Side-chain swaps in a minibinder against a Lactiplantibacillus DUF3781 protein

The target is a DUF3781 domain-containing protein from Lactiplantibacillus, possibly a single domain of it.

Target sequence: MENTASQDQVLATLQAQVGYTPLVFARVNKKLGLNRDEAGVKALVSGVLARADEINRHGKNYYVLSHQDQVELTINASNYRLITASKVKK

Starting binder sequence: SFMADMVVKIIKKYVKDKKDRRKVIKMLRTMFAVVQTKLFSGKYKELGMTEEQAKELLKFLPELVIKVAQ

All structures here are predicted, and every binding outcome is computed from them rather than measured.

(1) The first design combines I25->T and R29->K in binder helix 2. I25 packs against target D8, while R29 contacts target L11 and hydrogen-bonds to Q15 and the backbone of L49 and A50. Computed binding falls sharply, and the starting binder remains the working design. No reliable pose emerges. Lysine keeps the charge but may be unable to reproduce arginine's spread of hydrogen bonds.

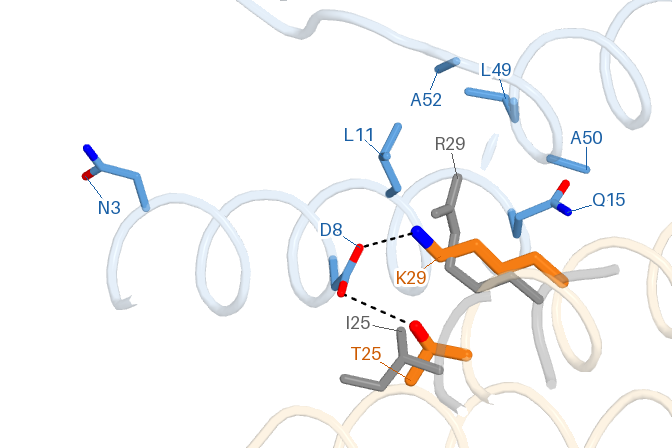
R29->K and I25->T near target D8, L11 and Q15, with old side chains gray, new ones orange and target residues blue. Throughout, dashed lines are the polar contacts of just the one model drawn; the text goes by what most predictions agree on, which may be fewer bonds.

(2) I25->P and R29->I alter the same positions, joined by F40->M, where helix 2 rests on target K42. The modelled interface deteriorates badly. The binder cannot be placed with confidence, perhaps because proline disrupts the helix and isoleucine has no polar tip.

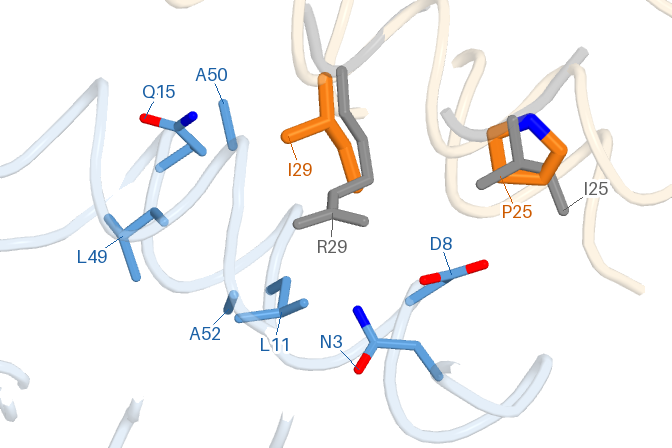
R29->I and I25->P beside target D8, Q15 and A50.

(3) R29->Q is paired with Q70->Y at the binder's end, which grazes target Q9. Computed binding goes down steeply. Y70 packs on Q9 and binder Q29 stays against target Q15, but the bonds to L49 and A50 vanish, plausibly because glutamine is too short.

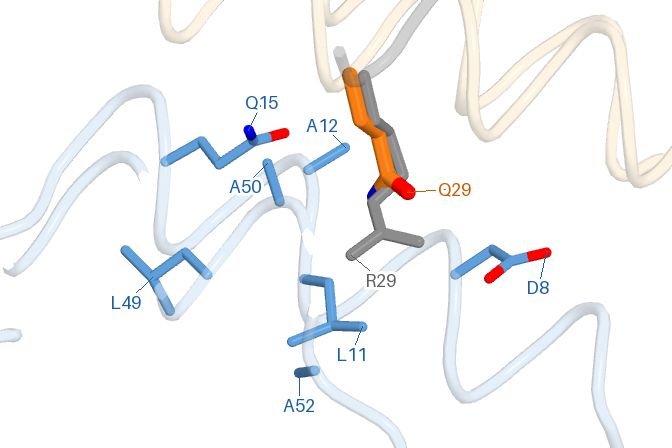
R29->Q among target Q15, L49 and A50.

(4) R22->K and F40->A both lie in helix 2. R22 pairs with target D8, touches T4 and hydrogen-bonds to the N3 backbone; F40 meets K42. A large drop in computed binding follows. Without a dependable pose, weakened polar contacts cannot be told apart from lost packing.

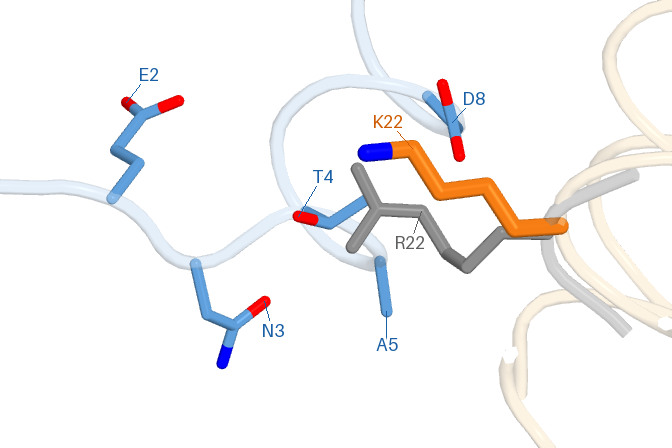
R22->K near target N3, T4 and D8.

(5) I25->Q and R29->S put neutral polar groups at the positions facing target D8 and Q15. The modelled interface deteriorates severely. The pose is uncertain, though serine is probably too small to span arginine's partners.

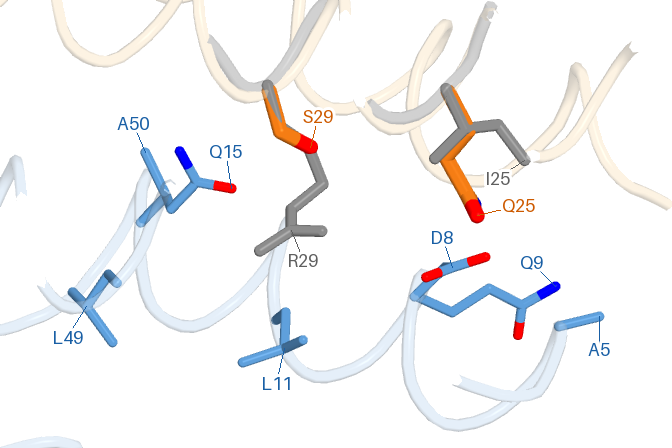
R29->S and I25->Q, laid onto the earlier pose, near target D8 and Q15.

(6) F40->M, opposite target K42, accompanies I66->F and A69->L in helix 4. Both I66 and A69 contact target Q9, and A69 also meets A5. Computed binding goes down heavily. M40 keeps K42 and L69 keeps A5, but the pose shifts and F66 only brushes Q9. The extra bulk may prevent helix 4 from sitting close.

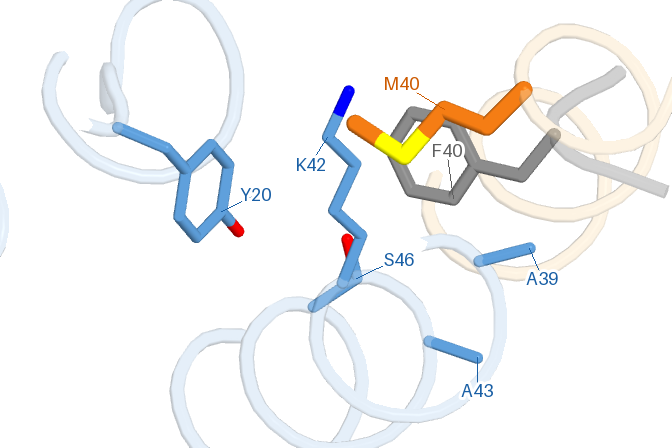
F40->M beside target K42 and A43.

(7) This design carries R29->E, T30->S and Q70->N. Binder T30 and Q70 make only glancing contact with target A50 and Q9, respectively. The modelled interface is far poorer. No trustworthy pose results; glutamate cannot donate hydrogen bonds to backbone carbonyls and may be repelled by target D8.

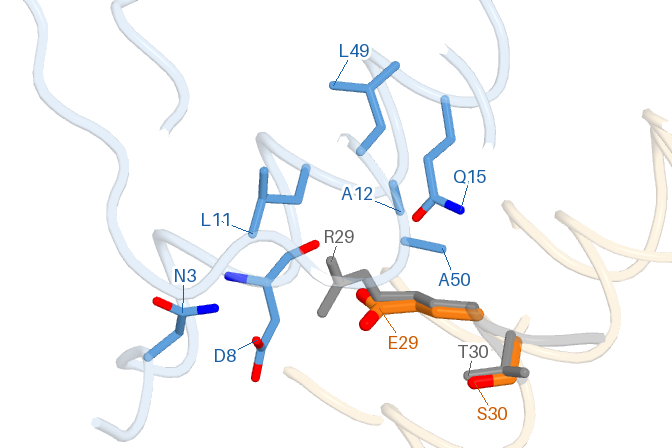
R29->E and T30->S, overlaid on the earlier pose, near target D8, Q15 and A50.

(8) R22->D changes a partner of target D8, and I66->L reshapes a residue against target Q9. Computed binding goes down. L66 still packs on Q9, but binder A69 leaves target A5. D22 now lies near the target's acidic E2 and D8, so repulsion is a likely contributor.

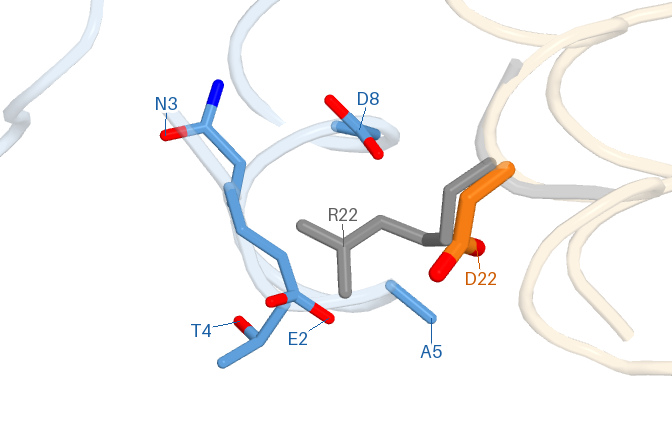
R22->D beside target E2 and D8.

(9) K9->S, in helix 1 with no lasting target contact, comes with F32->H and F40->D in helix 2. F32 covers target Q15 and A16, and F40 touches K42. The modelled interface improves, and this becomes the working design. H32 retains Q15, and D40 packs on K42, whose positive charge may suit it. Binder A33 gains target S46, and binder P62 gains A12. R29 gives up several hydrogen bonds but packs on A50 and pairs with D8. No single swap can take the credit.

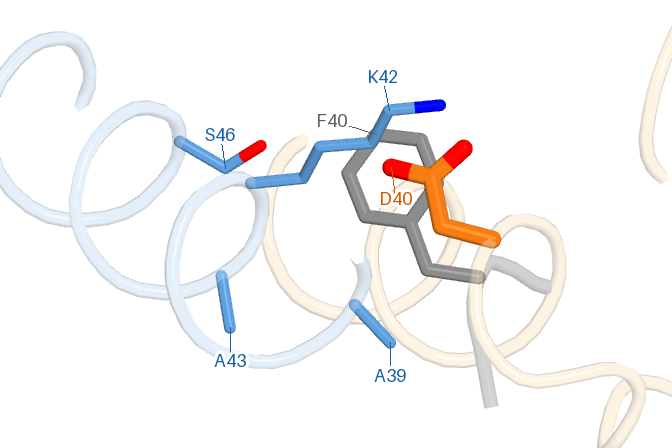
F40->D next to target K42.

(10) R29->W, T30->V and D40->Y replace residues that, in the working design, meet target D8 and Q15, graze A50, and touch K42, respectively. Computed binding plunges. No convincing pose is found, possibly because the aromatic groups are bulky and discard charges that complement the target.

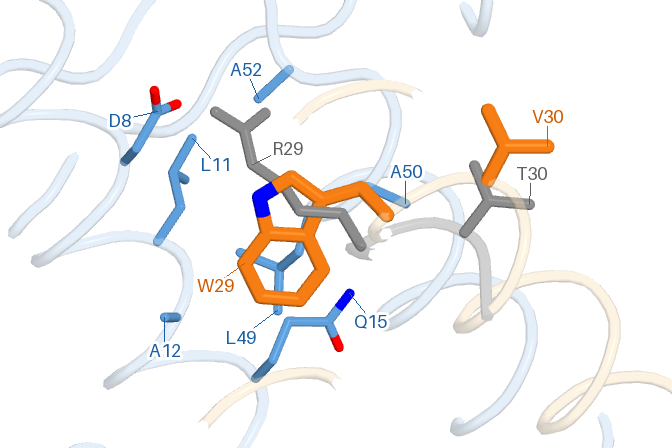
R29->W and T30->V near target D8, Q15 and A50.

(11) I25->K and H32->N alter helix 2 opposite target D8 and Q15, while P62->I alters helix 4 over target A12 and A16. The modelled interface deteriorates greatly. Lysine might seem a natural partner for D8, but with no reliable pose the cause stays unresolved.

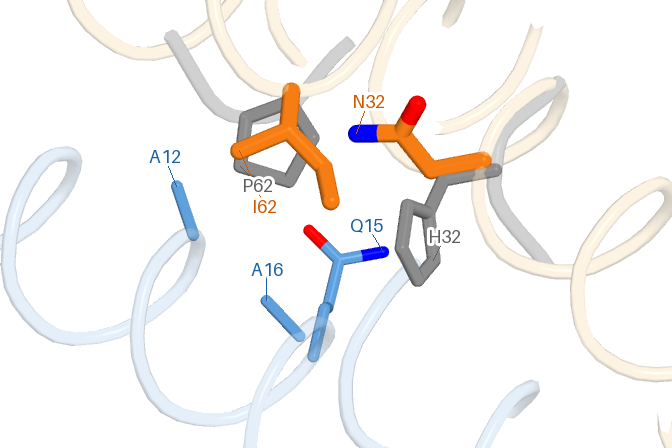
P62->I and H32->N beside target A12, Q15 and A16.

(12) Next come R22->E, T37->V and I66->A. Binder R22 now touches target T4, T37 in helix 2 meets A43, and I66 contacts Q9 and A12. Computed binding goes down by a wide margin. The binder's placement is doubtful; an acid at 22 may again be repelled, and alanine probably offers less packing.

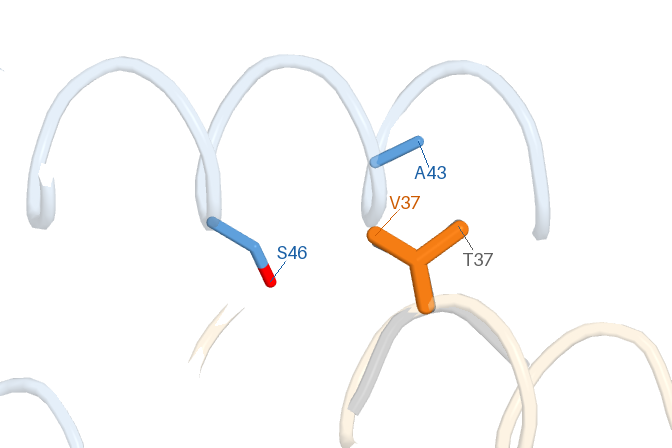
T37->V, superimposed on the earlier pose, near target A43 and S46.

(13) K18->E changes a helix 2 residue with no persistent target contact, and H32->Y enlarges the ring against target Q15. The modelled interface deteriorates markedly. Y32 reaches target A16, and binder R29 and Q36 gain hydrogen bonds to the target backbone, but I25, D40 and P62 lose packing on target D8, K42 and A12. The larger ring may lever the binder away.

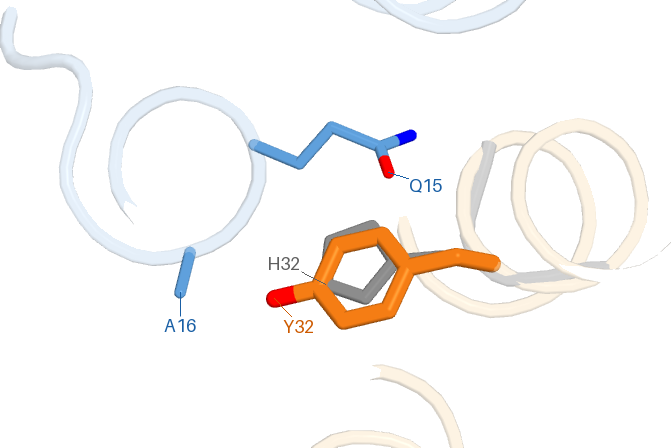
H32->Y against target Q15 and A16.

(14) I10->T, in helix 1 without steady target contact, is combined with P62->T, over target A12 and A16. Computed binding goes up, and both swaps enter the working design. T62 keeps only A16 and binder I66 leaves A12, but binder K26 gains target R51, and R29 recovers hydrogen bonds to Q15 and the L49 backbone. A subtle reseating of the helices, from either swap, could explain this.

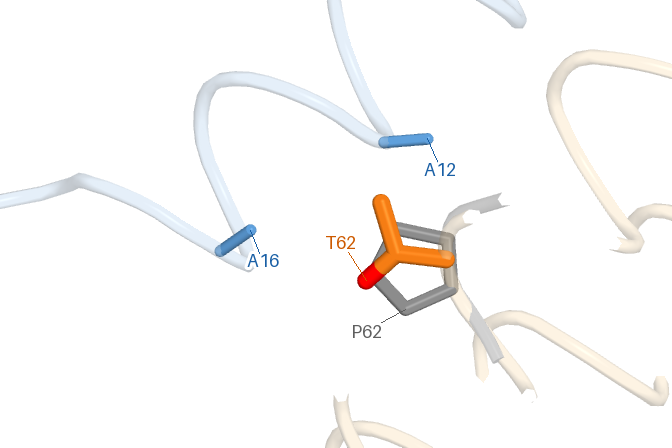
P62->T beside target A12 and A16.

(15) K26->R, R29->L and S41->T all fall in helix 2. K26 lies on target R51, R29 links D8, Q15, L49 and A50, and S41 skims A39. Computed binding drops drastically. The pose is unreliable, most likely because leucine supplies neither arginine's salt bridge nor its side-chain hydrogen bonds.

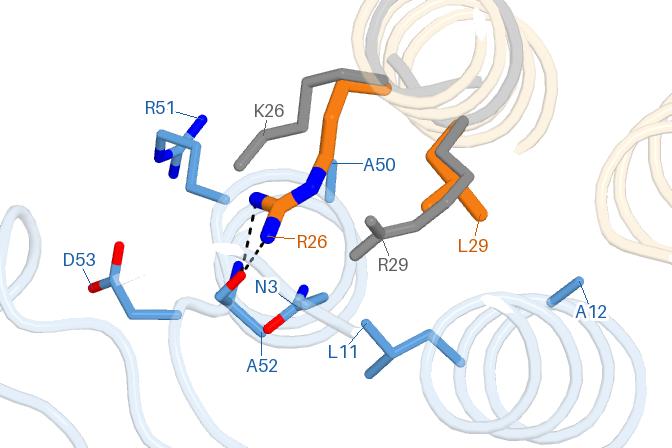
R29->L and K26->R near target L11, A50 and R51.

(16) I25->M and K26->N change the neighbours that pack on target D8 and R51. The modelled interface deteriorates substantially. M25 still meets D8, whereas N26 holds no contact. Asparagine may be too short, although the design had no such contact before (14) either, so this hardly explains the size of the drop.

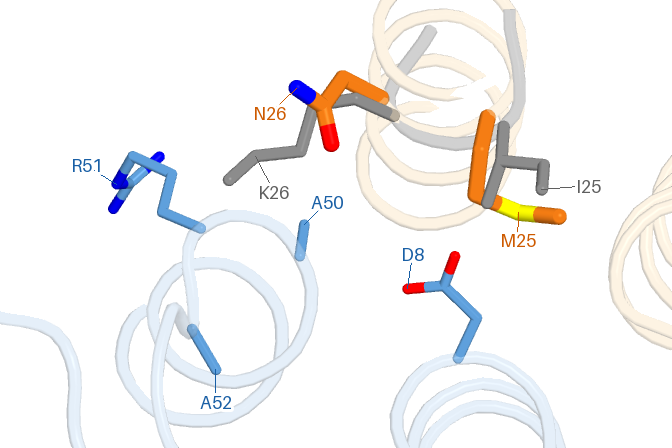
K26->N and I25->M near target D8 and R51.

The best design overall is that of (14), carrying K9->S, I10->T, F32->H, F40->D and P62->T. Its modelled interface is confidently predicted and far better than the starting one.

Final binder sequence: SFMADMVVSTIKKYVKDKKDRRKVIKMLRTMHAVVQTKLDSGKYKELGMTEEQAKELLKFLTELVIKVAQ

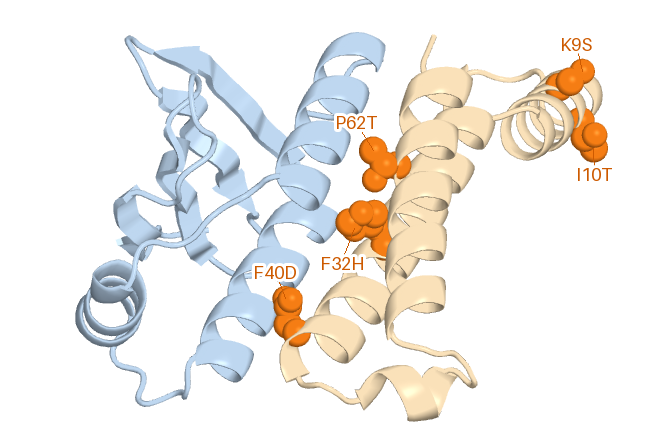
The final complex, with the target pale blue, the binder pale orange and the changed side chains as orange spheres.

The predictions favor a binder whose helix 2 centres on R29, which pairs with target D8, packs on L11, and hydrogen-bonds to Q15 and the backbone of L49 and A50. Every design replacing it, even with lysine, has much lower computed binding, though none changes it alone. Around it, the preferred set is I25 against D8, the long K26 against R51, histidine at 32 against Q15, the small A33 and T37 against S46 and A43, and aspartate at 40 beside K42. On helix 4, the compact T62, V65 and A69 suit the target's alanine-rich face at A16, A12 and A5.

The predictions argue against losing R29 or I25, placing an acid at 22 near target E2 and D8, using tyrosine at 32, and adding bulk at 66 and 69. Because the swaps always come in groups, each of these preferences remains an inference.